Mutating a minibinder against a Bacillus velezensis metal-dependent hydrolase

The target was a metal-dependent hydrolase from Bacillus velezensis, possibly one domain of the full protein. Its site was a mostly helical surface with a cluster of histidines and flanking loops. Every structure and outcome here came from computational prediction, and none was measured in a laboratory.

Target sequence: MEKQILSYPIGEYQPAELISAGQKQEWINTLEHAPAKLKQAVRAMSDSHMNGYTRFKLSLTENEPEIRPYDEKGWAALHDSKTAACGDALELLTILHRRWAALLRSMTEAQFKRTYFHPVSRETVTLEQALGLYVWHSEHHIAHITELSRRMGWHLS

Starting binder, 85 residues: SQRERAKEIKKLIEKIVEEYKKENEQIKNRETKVDAFPSTEPTMVEAFVDLGEGDVLYFIFILDGSLTPESIREEVLEDLREIFQ

Here is the predicted structure of the unmutated complex.
């Protein structure tokens, strides 16, 4: 499998806010009208990114830690993932991304070369590679939410 | 690979949805779209199914020995029937 599509060179990447304040309000409005399955996707994204942020912290404080994989489908099926207000998941994701971006902006080139070991894939992953993965995942989920809102004519601005 | 498995899942769901459209008047003329892609965990694939008119399906698939074309079909059809009966 070709992994180059998901990688970002450190020198060319400028971490921005993953979710802006204006974008957050658009998402809240969109999600109020969204079908239940799209709300599930937002909740799953927050689970994924909580784990990603934790892995960054581990990799910055330990030498190539073995991270703990998690069961994305199993987490999505838990009671709080099915019943929590979708706005709560969005607020969690927003605050998490704000802290994560602050961390990323503080990191040196050497810190982006630090790694973690994923025991399921048996791969060593650099924080640069991990960042590319989570940025792509964020953008991909955002695109699905935005496209639905556009097609339905919901209040985007 | 995760990416190759995602492509296979996408094609399978596309086939399932197109077959369902042939037998269901409520969706027969809808423009539907499937996307399936690697999740952040290497053994997971996520999928979105845009069924048109604001209807959307979402799935998380675990890439293990229990994932078969039949199990995917059962999940997709269950969700389609929930919407369209």
């Amino acid at each position: 499998m070709e992994k180059q599509i998901l990688s970002y060179p450190i020198g060319e990447y400028q971490p921005a806010e993953l979710i802006s304040a204006g974008q957050k309000q658009e998402w809240i409005n969109t999600l109020e009208h969204a079908p239940a399955k799209l709300k599930q996707a937002v909740r799953a994204m927050s689970d994924s990114h909580m784990n990603g942020y934790t892995r960054f912290k581990l990799s910055l404080t330990e030498n190539e830690p073995e991270i703990r994989p998690y069961d994305e489908k199993g987490w999505a099926a838990l009671h709080d993932s099915k019943t929590a207000a979708c706005g709560d998941a969005l607020e969690l994701l927003t605050i998490l991304h704000r802290r994560w971006a602050a961390l990323l902006r503080s990191m040196t080139e050497a810190q982006f070369k630090r790694t973690y070991f994923h025991p399921v894939s048996r791969e060593t992953v650099t924080l640069e590679q991990a960042l590319g993965l989570y940025v792509w995942h964020s953008e991909h989920h955002i695109a699905h939410i935005t496209e639905l809102s556009r097609r339905m004519g919901w209040h985007l601005s | 690979s995760q990416r190759e498995r995602a492509k296979e899942i996408k094609k399978l769901i596309e086939k399932i949805v197109e077959e369902y459209k042939k037998e269901n008047e409520q969706i027969k003329n809808r423009e539907t779209k499937v996307d399936a892609f690697p999740s952040t965990e290497p053994t997971m694939v996520e999928a979105f199914v845009d069924l048109g008119e604001g209807d959307v399906l979402y799935f998380i698939f675990i890439l293990d020995g229990s994932l078969t074309p039949e199990s995917i079909r059962e999940e997709v059809l269950e969700d389609l029937r929930e919407i369209f009966q």

The binder met the site mainly through three strands and a loop. Each trial mutated the best design so far, initially this starting sequence, and was compared with it.

Trial 1 combined S1V, R3F and T40L, and predicted affinity fell. Binder positions 1 and 3 had little or no target contact. In the loop, Leu40 kept the threonine's packing against the target's Leu133, Tyr134 and His137 but could not hydrogen-bond to Ser48. That missing hydroxyl may have outweighed small contact gains elsewhere, though T40L was not tested alone.

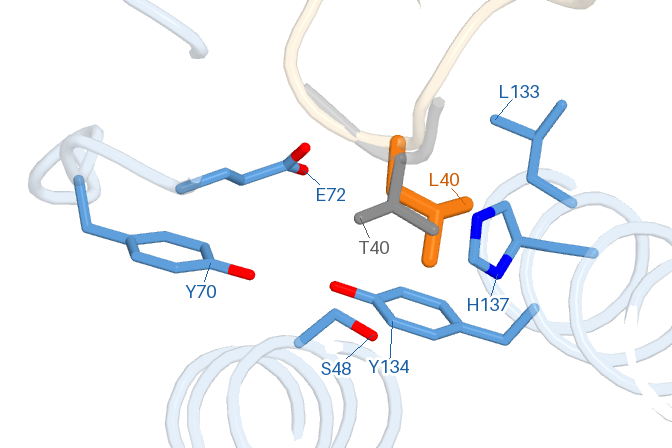
T40L near the target's Ser48, Leu133, Tyr134 and His137, with the old side chain gray, the new one orange and target residues blue. Here and below, any dashes link polar atoms that lie close in one sampled model; the text follows the consensus of the predictions, so the two can differ.

Trial 2, P42G, was predicted to be strongly deleterious. The binder's loop proline had rested against the target's His118 and Ser121, and with glycine no reliable binding arrangement emerged. Glycine removes both a packing surface and a backbone restraint, so the loop may have become too flexible.

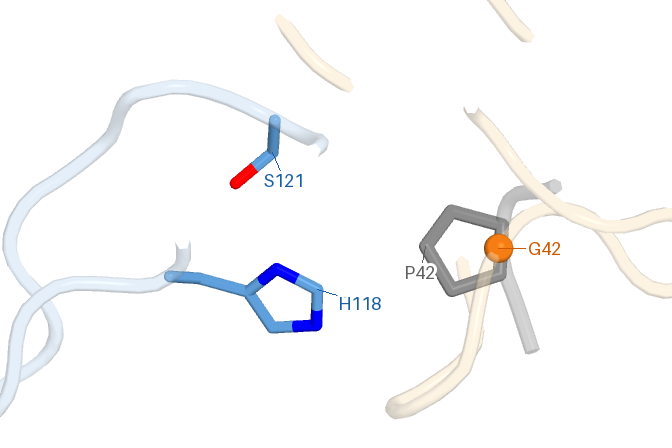
P42G beside the target's His118 and Ser121.

Trial 3 tried P42R, and predicted affinity dropped sharply. Again the binder could not be placed with confidence. Since both a tiny and a long replacement failed, proline's compact, rigid ring probably mattered in itself.

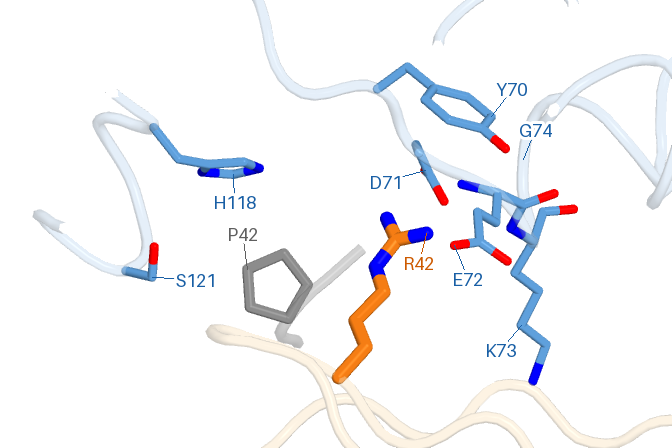
P42R laid onto the earlier design's pose, near the target's Glu72, His118 and Ser121.

In trial 4, Q2N was predicted to be neutral. Neither amide, at the start of the binder's first helix, made a lasting contact with the target.

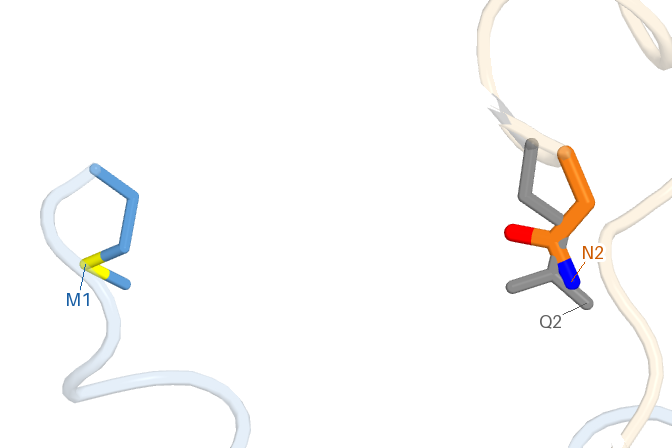
Q2N with the target's Met1.

Trial 5 paired S1T with D50N and left predicted affinity about level. Binder position 1 stayed unengaged. On the second strand, Asp50's salt bridge to the target's Arg151 gave way to a hydrogen bond and packing from Asn50, suggesting that a neutral polar partner could serve this arginine.

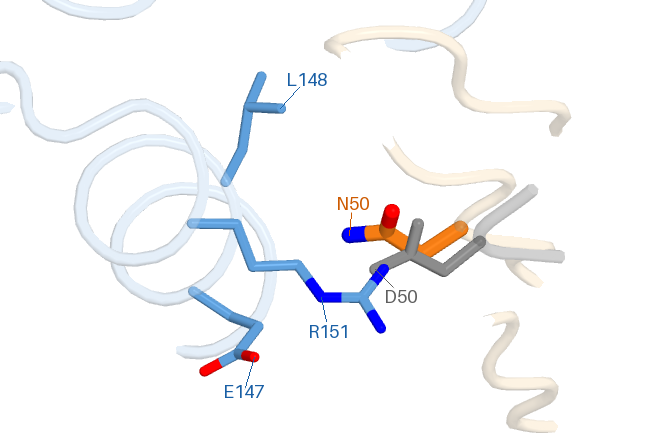
D50N near the target's Glu147, Leu148 and Arg151.

Trial 6, Y20F, was expected neither to help nor to hurt. This position in the binder's first helix lay away from the target. Elsewhere, the binder's Ile60 gained a backbone hydrogen bond to the target's Lys73, while its Asp35 lost a bond to His140.

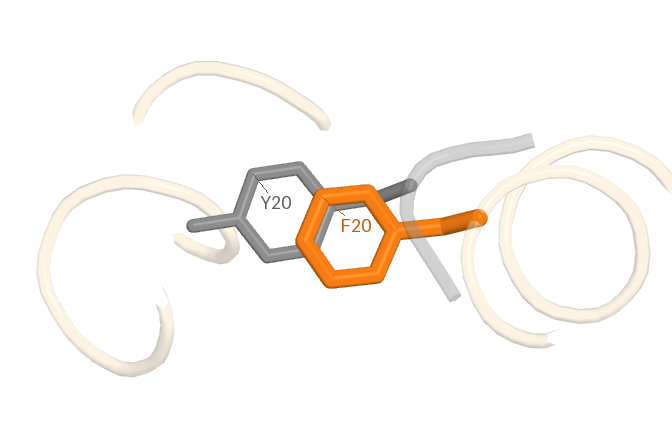
Y20F, with no target residue close enough to draw.

Trial 7 brought together D35E, F37Y and E46M, which were predicted to destabilize the complex severely. The binder's Asp35 had hydrogen-bonded to the target's His140 and His144, Phe37 had packed on Trp136 and His140, and Glu46 had bonded to His137 and His141. The variant had no dependable pose. Lengthening one carboxylate and removing the other plausibly spoiled the match to the histidines, but the blame could not be divided.

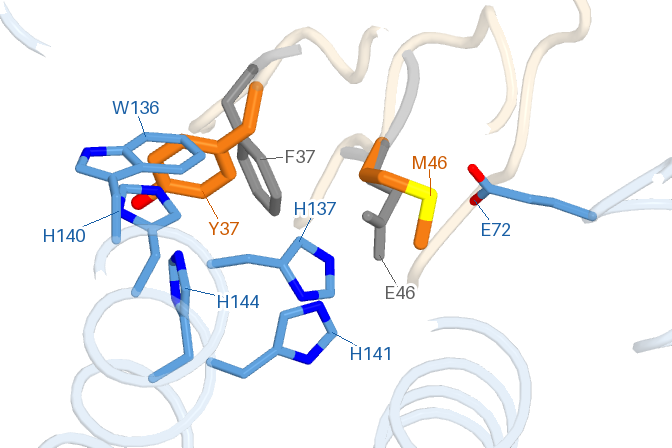
F37Y and E46M laid onto the earlier design's pose, near the target's Trp136, His137, His140 and His141.

In trial 8, F37L, E46S and E53W were expected to hurt. The binder's Leu37 still packed on the target's Trp136 and His140, and Trp53 only grazed Met152, as the glutamate had. Ser46, however, lost both histidine bonds, and the binder's Phe48 slipped off the target's Leu38. The short serine seemed the likeliest cause, even though it removed a negative charge near the target's Glu72.

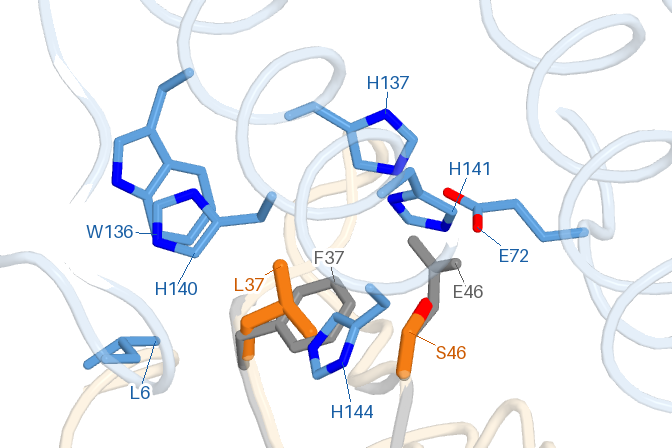
F37L and E46S near the target's Trp136, His137, His140 and His141.

Trial 9, F48W, made little difference to predicted affinity. On the binder's second strand, tryptophan kept the phenylalanine's packing against the target's Leu38, Ala41, His141 and His144 and added a hydrogen bond to His141. The larger ring fitted, but the extra bond brought no evident benefit.

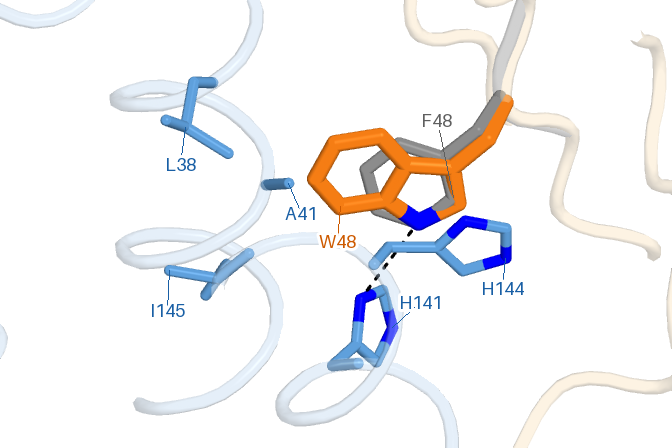
F48W among the target's Leu38, Ala41, His141 and His144.

Trial 10 combined F48Q, V56Y and I60W and was predicted to be deleterious. Gln48 hydrogen-bonded to the target's His144 but gave up the ring's packing on Leu38, Ala41 and His141. On the binder's third strand, Tyr56 traded the target's Pro35 and Leu148 for Lys37, Leu38 and His144, while Trp60 spread onto Gln40, Ala44 and Ala76. The binder's Glu41 and Met44 also lost contacts. Added bulk apparently did not compensate for these losses.

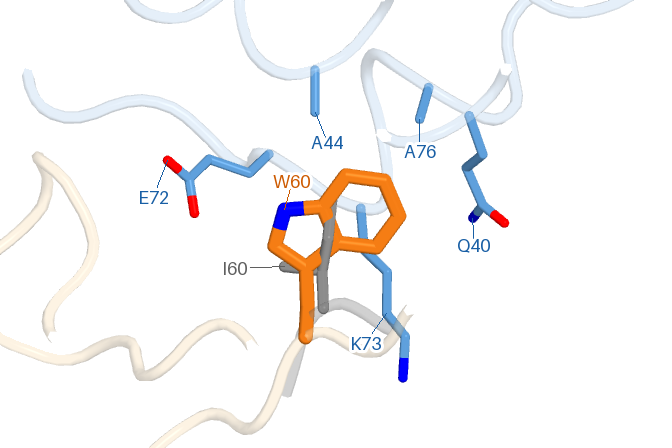
I60W near the target's Gln40, Ala44, Glu72, Lys73 and Ala76.

With F37S, P38I and G52E in trial 11, predicted affinity fell steeply. No credible complex remained to inspect. The binder's Phe37 had packed on the target's Trp136 and His140, whereas Pro38 and Gly52 had only brushed Trp136 and Arg151, respectively. Replacing a proline and a glycine may have disturbed the strands' shape, but no mutation was isolated.

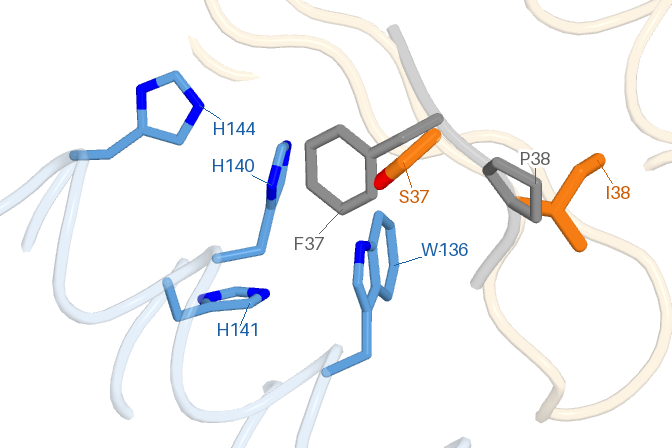
F37S and P38I laid onto the earlier design's pose, near the target's Trp136 and His140.

Trial 12, E53Q, was neutral in the prediction. Charged or not, this binder loop residue made only glancing contact with the target's Met152.

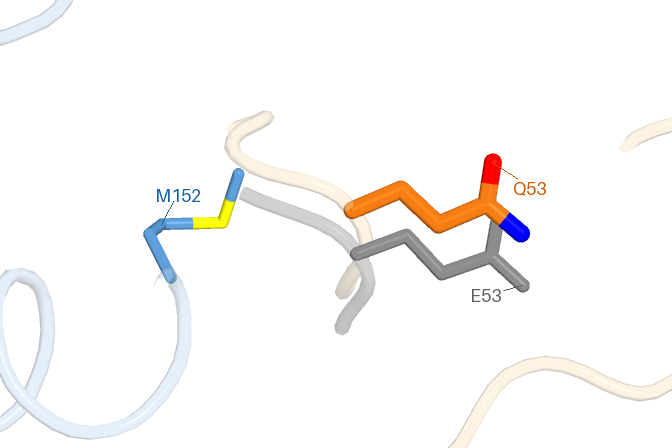
E53Q beside the target's Met152.

Trial 13 introduced E41Y and Y58I, a pair expected to hurt badly. The binder's loop residue Glu41 had formed a salt bridge with the target's Arg55 and hydrogen bonds to His118 and the Tyr70 backbone. Its third-strand Tyr58 had lain across the target's Lys37, Gln40, Ala41 and Ala44. The variant's placement was uncertain, and losing either the charged anchor or the broad ring could have explained that.

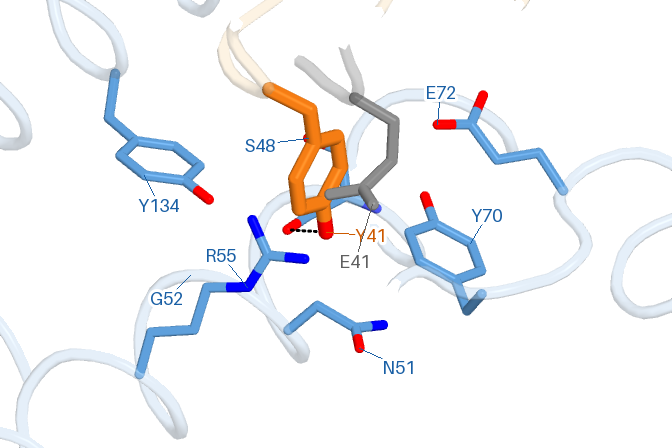
E41Y near the target's Arg55, Tyr70 and Glu72.

In trial 14, G54A was predicted to stabilize the complex. Glycine in this binder loop had scarcely reached the target, whereas alanine packed against Met152 and Trp154. The binder's Glu53 also gained a backbone hydrogen bond to the target's Arg151, and its Tyr58 reached His141. The methyl group probably filled a small hydrophobic gap and may have steadied the loop. This variant became the best design so far.

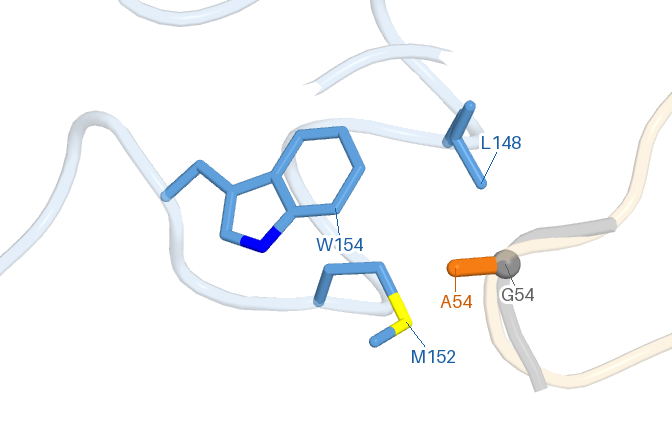
G54A near the target's Leu148, Met152 and Trp154.

Trial 15 added M44T and F48Y on the second strand, and predicted affinity rose. Methionine had packed on the target's Asp71 and Glu72, while Thr44 let go of Asp71 and hydrogen-bonded to Glu72. Tyr48 preserved the aromatic packing and bonded to the target's His141. The binder's Arg3 also gained a salt bridge to the target's Glu2. Tryptophan had made a His141 bond without benefit, so that bond alone was a doubtful explanation. Both mutations were carried forward.

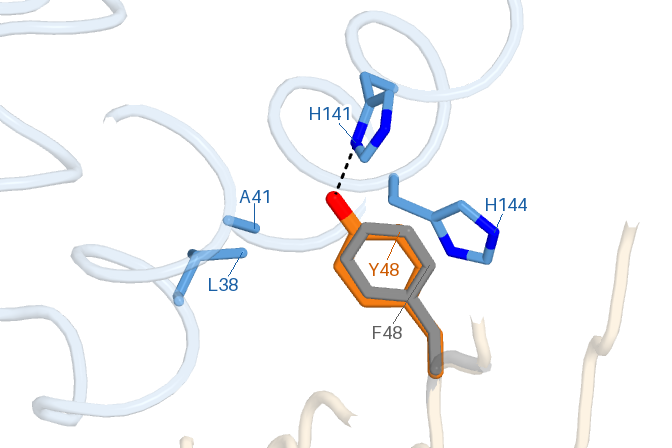
F48Y among the target's Leu38, Ala41, His141 and His144.

Trial 16 added F37A, E53N and L67E, together predicted to be beneficial. In a binder loop, Glu67 formed a salt bridge with the target's Lys73, where leucine had made no stable contact. Asn53 kept the backbone bond to the target's Arg151, and Ala37 touched Trp136 but no longer His140. The binder also lost its Arg3 salt bridge, Asp35's bond to His140 and Tyr58's contact with His141. The new charge pair may have outweighed these losses, though it was not tested separately. All three mutations were kept.

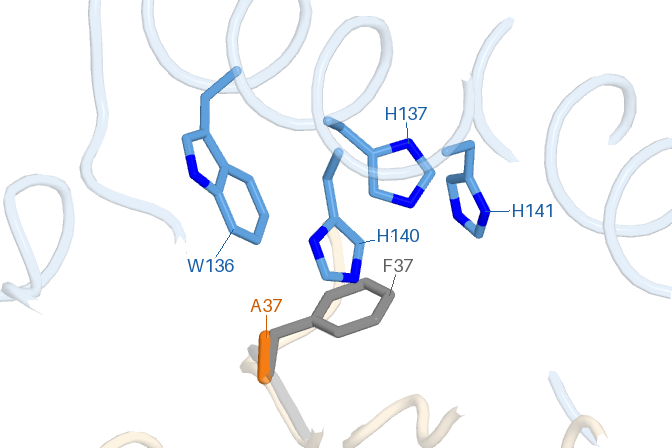
F37A near the target's Trp136 and His140.

That design was the best overall. It carried F37A, M44T, F48Y, E53N, G54A and L67E, and was predicted to bind far better than the start, with a confidently modelled interface.

Final binder: SQRERAKEIKKLIEKIVEEYKKENEQIKNRETKVDAAPSTEPTTVEAYVDLGNADVLYFIFILDGSETPESIREEVLEDLREIFQ

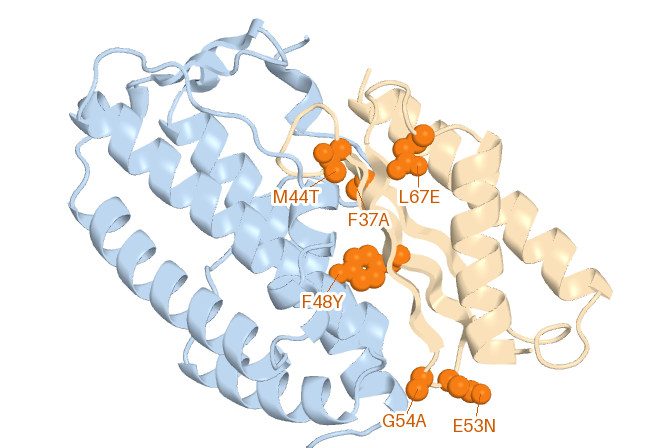
The final complex, with the target pale blue, the binder pale orange and side chains that differ from the start as orange spheres.

The predictions favored a binder loop with proline at 42 against the target's His118 and Ser121, a hydroxyl at 40 for Ser48, and a carboxylate at 41 for Arg55. They also favored keeping the binder's Asp35 and Glu46 as hydrogen-bond partners for the histidines, with aromatic rings at 48 and 58 lying against the target's helices. Apart from the proline, the case for these residues rested largely on combined mutations.

Around that core, the clearest predicted gain came from alanine at binder position 54, against the target's Met152 and Trp154. Threonine at 44 near the target's Glu72 and glutamate at 67 facing Lys73 were favored within groups. Binder position 50 accepted an acid or an amide beside the target's Arg151, and position 37 did not need a ring. The predictions argued against replacing Pro42 and, less certainly, against stripping polar anchors, giving up the rings at 48 and 58, or changing Pro38 and Gly52 together. Conservative changes away from the interface offered no expected gain.